Interviewer: The binder covers a patch of loops and neighbouring helices on a bacterial dehydrogenase, where greasy side chains lie among charged ones.

The target is MAGTLAQAADVELAVAHAKLFVGPFKLQAPPYGSLYLESQKRLMGDSTMEVLRMYQRAGLDLSSDFLDAPDHIAAELEFMYFLIARELQALRTGDREKAFGYLEMQREFHEKYLRPWIEPFVDRIRTASEHEFYTLLAMSLSTFIAKTPVPGTLPERADTLGTKYGAKNRA

The starting nanobody is QVQLVESGGALVQPGGSLRLSCAASGFIYRVIAARWYRQAPGKEREWVAGMLIRSGETSYEDSVKGRFTISRDDARNTVYLQMNSLKPEDTAVYYCNVFSRRNYWGQGTQVTVSS

Predicted starting complex, target first:
């Protein structure tokens, strides 16, 4: 009984995901920024190309395994993660100028290409989805992306007084 | 070597139909999207229609919606633009654009709608 219900729930989840985001039919909640940001709702429009340019400014290109538009929600969230990780790495090595550069890119990307379309996207998911998982996902996106600002200033040094240059002169 | 070869442009009367083709070859990476643009004399190039290859999702500029249809033939690696109910204002050079990690452009094909 329980195993059969779990398998049915897995199929229902996969069907809901396909209807919302993948196809092959008209998508209920297309996960592409340009469809919400642009007045004419253009696939692969100008905002999509601006997103791609932001990736290129950060030294990135699309993976050969990535089979979707640059402004797909998954790619945009991965880019935010990358920028945050690079900021933290720069702080750990004491390069505050580089860290600030990544923070500025986070602010620009979030304010121009991510946050402005998250609420319309979330609304489409909540309206179209009958599966509680995607309703909860939509609420999480709203909380983390739309309502959580990117900090305006760098944190204090992550590596406080514990790191000593030249102290490992032993061997 | 990536190549995009457009064809099908012609002189037609208002109300007529044309089908444009864009044959694609030489792509190493999967094609993500195909788009059609057009440029009328003395105007900026404008987006006309787009398709995401994986999902089949399409979108159209308002002035062509209901008259133009973007489609594809995967076996021939070809993208089409079916243009019906053509008007003089549809006169332009039509360009194919294919996105595969970057944008690729065809040389364009002339469509002239003359009354």
């Amino acid at each position: 009984m329980a195993g059969t219900l779990a398998q049915a729930a897995d199929v229902e989840l996969a069907v809901a995901h396909a209807k919302l985001f993948v196809g092959p039919f008209k998508l209920q909640a297309p996960p592409y920024g340009s469809l919400y940001l642009e007045s004419q709702k253009r696939l692969m429009g100008d905002s999509t190309m601006e997103v791609l340019r932001m990736y290129q400014r950060a030294g990135l290109d699309l993976s050969s395994d990535f089979l979707d538009a640059p402004d797909h929600i998954a790619a945009e969230l991965e880019f935010m993660y990358f920028l945050i990780a690079r900021e933290l790495q720069a702080l750990r090595t004491g390069d505050r100028e580089k860290a600030f550069g990544y923070l500025e890119m986070q602010r620009e990307f979030h304010e121009k290409y991510l946050r402005p379309w998250i609420e319309p996207f979330v609304d489409r998911i909540r309206t179209a989805s009958e599966h509680e998982f995607y309703t909860l996902l939509a609420m999480s996106l709203s909380t983390f992306i739309a309502k959580t600002p990117v900090p305006g200033t760098l944190p204090e040094r992550a590596d406080t007084l514990g790191t000593k240059y030249g102290a490992k002169n032993r061997a | 070597q990536v190549q995009l070869v457009e064809s099908g442009g012609a002189l037609v009367q208002p109300g007529g139909s044309l089908r444009l083709s864009c044959a694609a070859s030489g792509f190493i990476y999967r094609v993500i999207a195909a788009r059609w643009y057009r440029q009328a004399p003395g105007k900026e190039r404008e987006w006309v229609a787009g398709m995401l290859i994986r999902s089949g999702e399409t979108s159209y500029e308002d002035s062509v919606k209901g008259r133009f249809t973007i489609s594809r033939d995967d076996a021939r690696n070809t993208v089409y633009l079916q243009m019906n109910s053509l008007k003089p204002e549809d006169t332009a050079v039509y360009y194919c654009n294919v996105f595969s990690r970057r944008n690729y452009w065809g040389q364009g094909t002339q469509v002239t709608v003359s009354s």

With numbering sequential along each chain, how do they meet?

Designer: CDR1 lies along the target's Ser64, Leu67 and Asp68 and reaches its Met44. CDR2 covers the target's Tyr32 and Leu43, while CDR3 meets its Asp61 and a hydrophobic cluster around Leu62. Every structure and outcome here is computed rather than measured.

Interviewer: The first round makes the binder substitutions I32E/R35H/R101M. What happens?

Designer: They are predicted to be harmful, so the start remains the running best. Originally, Ile32 rests on the target's Leu67 and Asp68, Arg35 hydrogen-bonds to its Met44 backbone, and Arg101 forms a salt bridge with its Asp61. Glutamate may repel Asp68, and methionine cannot keep the bridge, but the variant has no reliable placement to inspect.

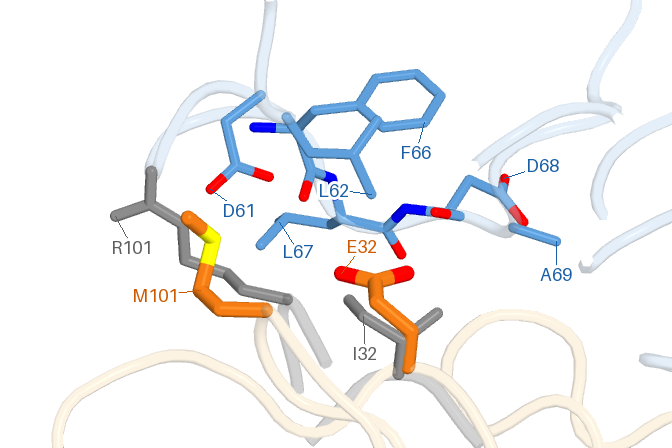
R101M and I32E are overlaid on the earlier pose near the target's Asp61, Leu67 and Asp68, with old side chains gray, new ones orange and target residues blue. Throughout, dashed lines are the polar contacts of just the one model drawn; the discussion ignores those that don't recur across predictions.

Interviewer: What about G50S/S55N, in CDR2?

Designer: This pair is predicted to be helpful and becomes the running best. Both old residues only graze the target. Ser50 now sits against the target's Leu43 and hydrogen-bonds to its backbone, while Asn55 hydrogen-bonds to its Tyr32. Small polar groups seem to find partners within reach, though neither substitution can take sole credit.

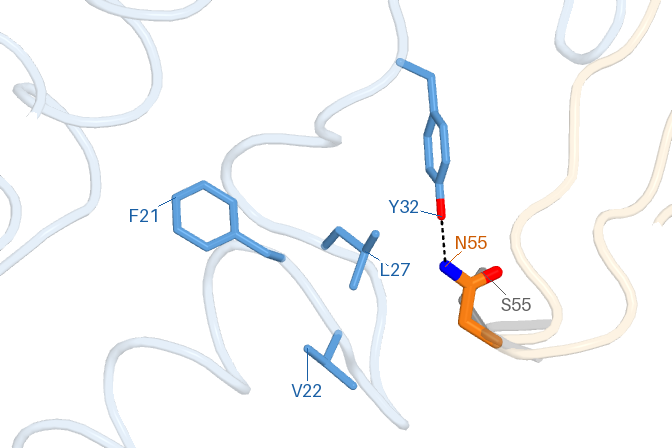
S55N is shown with the target's Val22, Leu27 and Tyr32.

Interviewer: And S50G/E57Y/N103E?

Designer: The prediction is helpful, and all three carry forward. Position 57 trades a salt bridge with the target's Lys26 for wider packing, adding its Pro30 and Leu35 to Leu27 and Leu43. That greasy surface plausibly suits a ring. Glu103 settles against the target's Met49, which asparagine only brushes. Gly50 gives up the hydrogen bond to the target's Leu43 backbone, but the binder's Trp47 gains one.

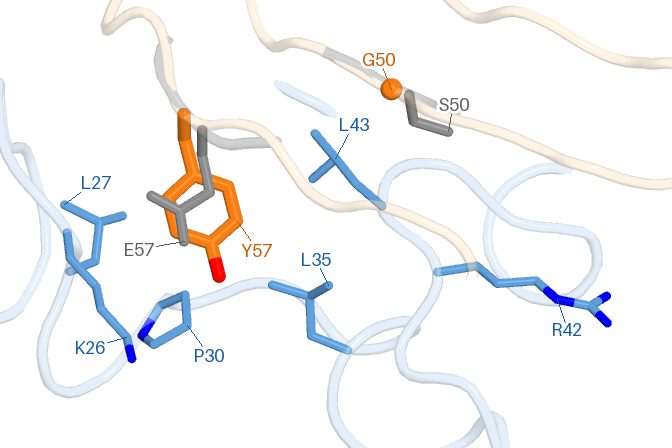
E57Y and S50G are shown with the target's Lys26, Pro30, Leu35 and Leu43.

Interviewer: How does R35Y/Y57F fare?

Designer: It is predicted to be very harmful, and is dropped. No convincing complex emerges. Phenylalanine removes only a hydroxyl from the ring at 57, so I suspect the loss of Arg35, whose long side chain both lies on the target's Met44 and bonds to its backbone.

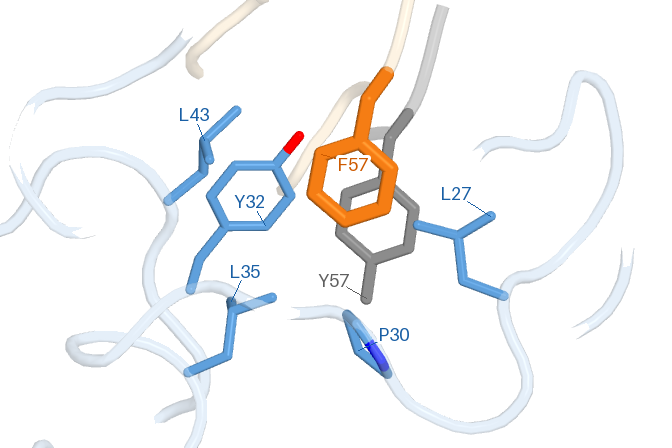
Y57F is shown with the target's Leu27, Pro30, Leu35 and Leu43.

Interviewer: Next is I32V/F99L.

Designer: That is predicted to be harmful, leaving the running best unchanged. Val32 keeps the target's Asp68 but loses its Leu67. Leu99 still touches the target's Met44, Leu62 and Pro70, but misses its Met49 and Leu52, which phenylalanine reaches. The smaller side chains probably underfill their hydrophobic sites.

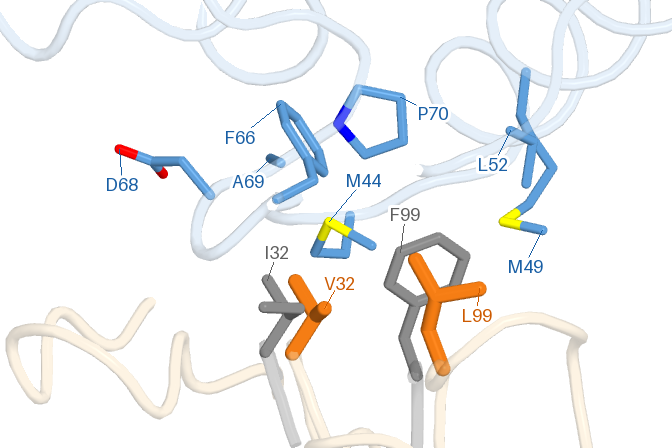
F99L and I32V are shown with the target's Met44, Met49, Leu52 and Asp68.

Interviewer: What if the pair is R35D/F99L?

Designer: Then it is predicted to be severely harmful, with no dependable pose, and is discarded. Leu99 is compatible with a pose in the previous round, which points toward Asp35. Aspartate is short and cannot donate arginine's hydrogen bond to the target's Met44 backbone.

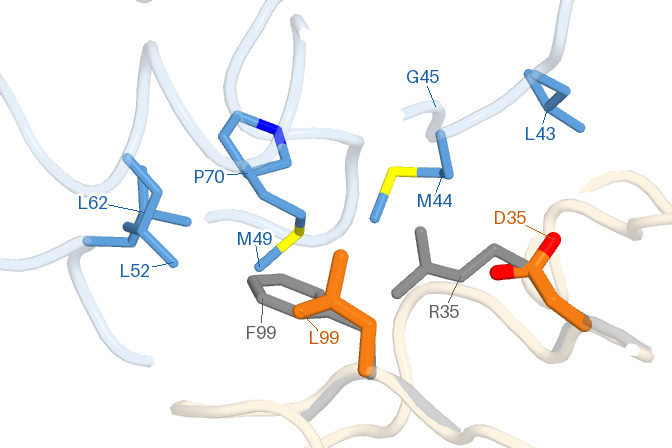
F99L and R35D are overlaid on the earlier pose near the target's Met44, Met49 and Leu62.

Interviewer: And A33S/R35Y?

Designer: This is predicted to be very harmful and is not kept. Ala33 and Arg35 both lie against the target's Met44, and the variant finds no clear position. A hydroxyl may suit methionine poorly, but losing arginine could account for the result by itself.

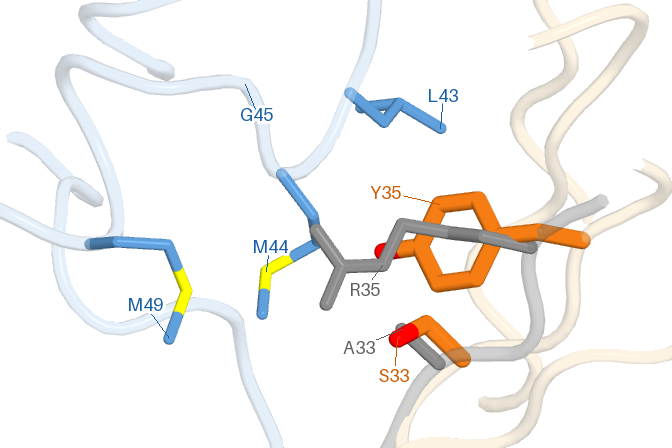
R35Y and A33S are shown with the target's Leu43, Met44 and Gly45.

Interviewer: What does G50S/Y57L do?

Designer: It is predicted to be helpful, giving a new running best. Ser50 regains its hydrogen bond to the target's Leu43 backbone as the binder's Trp47 loses its own. Leu57 packs against the target's Tyr32 and Leu43, giving up its Leu27, Pro30 and Leu35. The binder's Leu52 and Ser59 also recover packing against the target's Met44 and Leu43, respectively. A snug fit here may matter more than broad coverage.

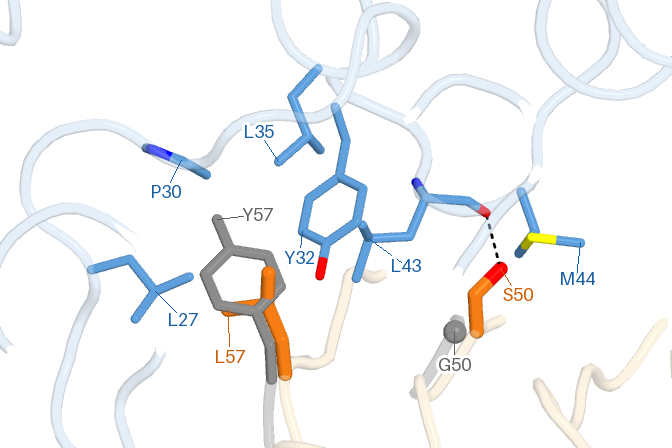
Y57L and G50S are shown with the target's Tyr32, Leu35, Leu43 and Met44.

Interviewer: How about R30M/I32K, in CDR1?

Designer: Those are predicted to be harmful and are set aside. Met30 touches the target's Leu67 just as arginine does. Lys32 leaves the target's Asp68, reaches its Leu62 and hydrogen-bonds to its Phe66 backbone, while the binder's Arg101 loses a bond to that Leu62 backbone. These exchanges don't clearly explain the decline.

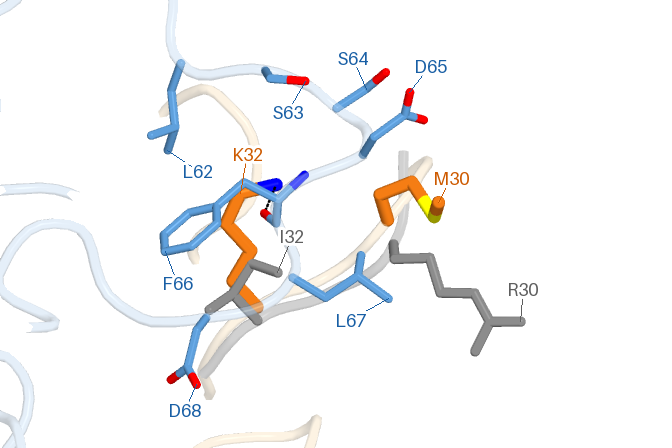
I32K and R30M are shown with the target's Leu62, Phe66, Leu67 and Asp68.

Interviewer: What comes of A33Y/S50V?

Designer: The pair is predicted to be strongly harmful, so the running best stands. There is no trustworthy pose. Tyrosine may crowd the target's Met44 where alanine fits, and valine lacks serine's hydroxyl for bonding to its Leu43 backbone.

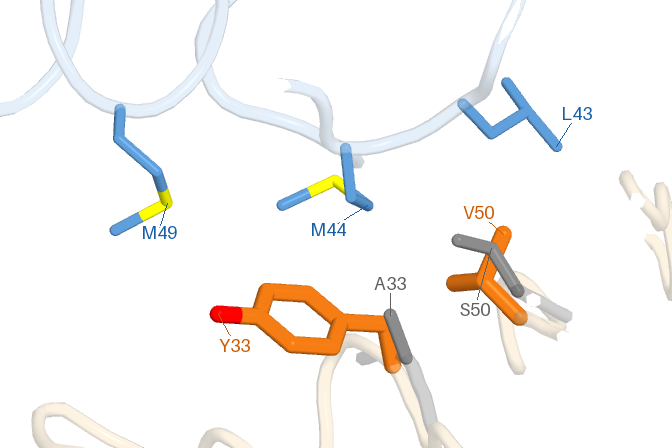
S50V and A33Y are shown with the target's Leu43 and Met44.

Interviewer: And A33I/N55T/E103S?

Designer: Together they are predicted to be very harmful, and none is retained. Ile33 touches the target's Leu43 as well as Met44, but the binder's Arg35 loses its packing there and Ser50 its hydrogen bond, suggesting that extra bulk unsettles the neighbours. Thr55 loses the bond to the target's Tyr32, and Ser103 leaves its Met49.

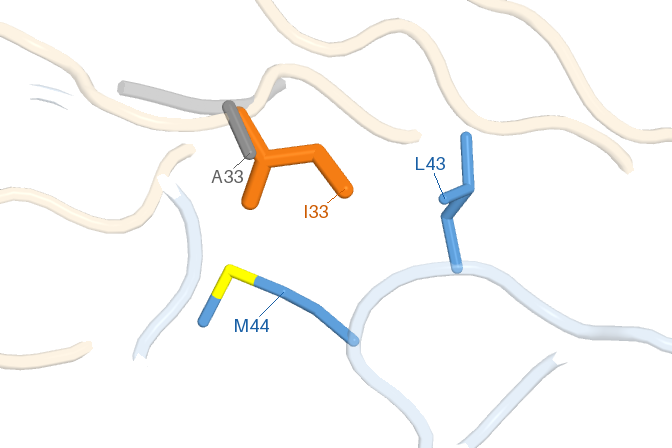
A33I is shown with the target's Leu43 and Met44.

Interviewer: Where does N55Y/R101F lead?

Designer: It is predicted to be harmful and goes no further. Tyr55 rests on the target's Val22 instead of bonding to its Tyr32. Phe101 lies against the target's Leu62, giving up both the bond to that backbone and the salt bridge with its Asp61. The new packing apparently fails to replace these polar links.

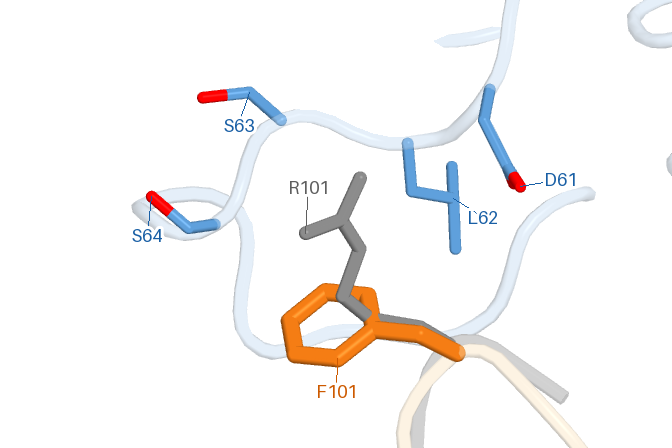
R101F is shown with the target's Asp61 and Leu62.

Interviewer: What about S50A/N55L/S59M?

Designer: The prediction is strongly harmful, so the running best holds. Ala50 and Met59 still touch the target's Leu43, and methionine also reaches its Leu35 and Lys41, but both serines' bonds to the Leu43 backbone disappear. Leu55 only skims the target's Tyr32. CDR2 likely needs polar groups to hold it in register.

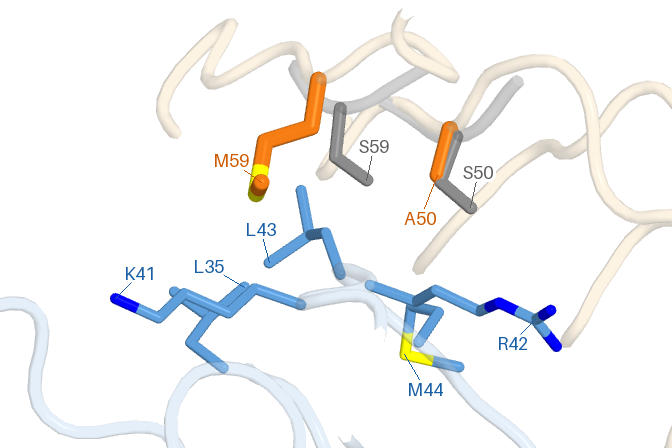
S59M and S50A are shown with the target's Leu35, Lys41 and Leu43.

Interviewer: And I32F/R35H?

Designer: That is predicted to be severely harmful and is left behind, without a credible pose. Phenylalanine may be too bulky for isoleucine's place by the target's Leu67, and histidine is probably too short for arginine's bond to its Met44 backbone.

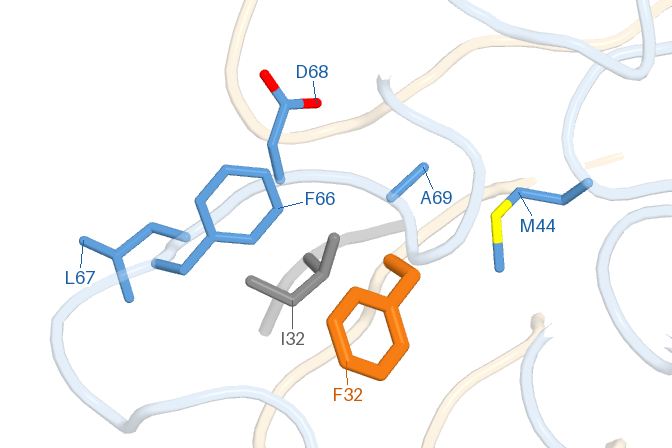
I32F is shown with the target's Phe66, Leu67 and Asp68.

Interviewer: How does A33W/S59V turn out?

Designer: It is predicted to be very harmful and is dropped, with no settled placement. Tryptophan probably cannot fit where alanine meets the target's Met44, and valine has no hydroxyl to offer its Leu43 backbone.

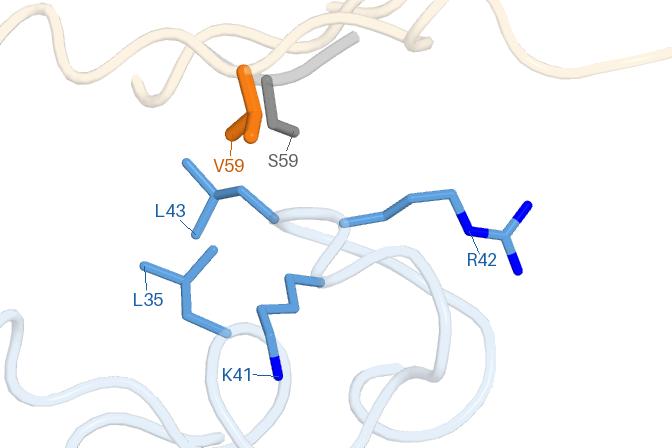
S59V is shown with the target's Lys41, Arg42 and Leu43.

Interviewer: What is the effect of I32S/L52M/N55P?

Designer: The set is predicted to be harmful and is not adopted. Ser32 keeps the target's Leu67 but loses its Asp68. The binder's Met52 stays on the target's Leu43 and Met44, but leaves its Tyr32 for Asp68 and Ala69. Pro55 touches the target's Val22 and no longer bonds to its Tyr32. Releasing that tyrosine may be the main cost.

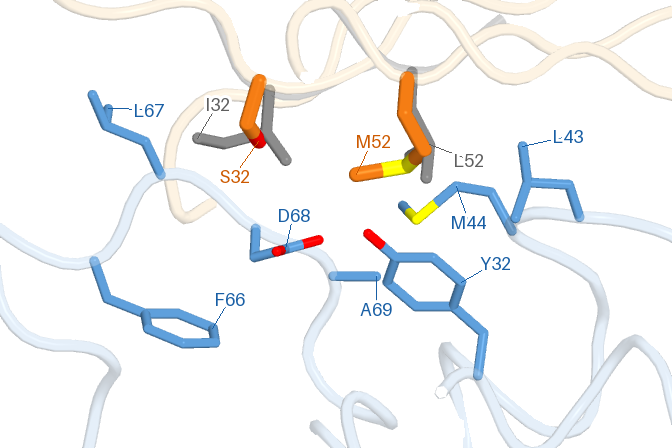
L52M and I32S are shown with the target's Tyr32, Leu43, Leu67 and Asp68.

Interviewer: Which design is best overall?

Designer: The one from round eight, carrying G50S/S55N/E57L/N103E relative to the start. It is predicted to be far better than the start, with moderate confidence in its interface.

Its sequence is QVQLVESGGALVQPGGSLRLSCAASGFIYRVIAARWYRQAPGKEREWVASMLIRNGLTSYEDSVKGRFTISRDDARNTVYLQMNSLKPEDTAVYYCNVFSRREYWGQGTQVTVSS

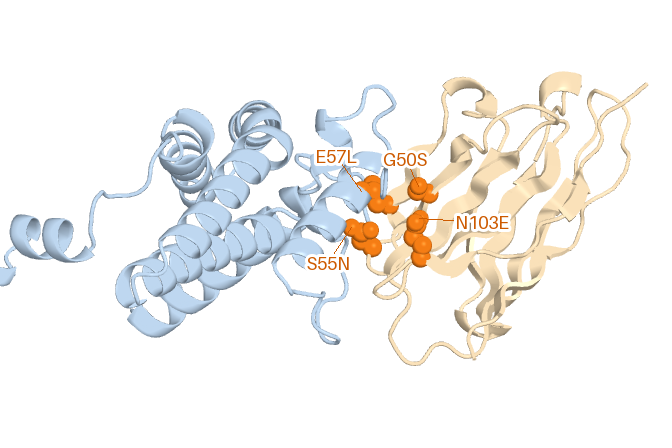
The whole final complex is shown with the target pale blue, the binder pale orange and side chains that differ from the start as orange spheres.

Interviewer: So what does this target want from a binder?

Designer: The predictions favor gripping the target's Leu43 and Met44 by both side chain and backbone. On the binder, that means a long hydrogen-bond donor, Arg35, a small Ala33, and serines at 50 and 59, although Gly50 is tolerated alongside Tyr57. They favor the binder's Leu52 and Leu57 packing around the target's Tyr32, with Asn55 bonding to it.

Further out, they favor Ile32 against the target's Leu67, an aromatic Phe99 in its hydrophobic cluster, a positive Arg101 at its Asp61, and Glu103 against its Met49. Since substitutions come in groups, each preference is an inference. The predictions argue against replacing the binder's Arg35, adding bulk at 33, shrinking 32 and 99 together, or trading the polar groups at 50, 55, 59 and 101 for hydrophobic ones.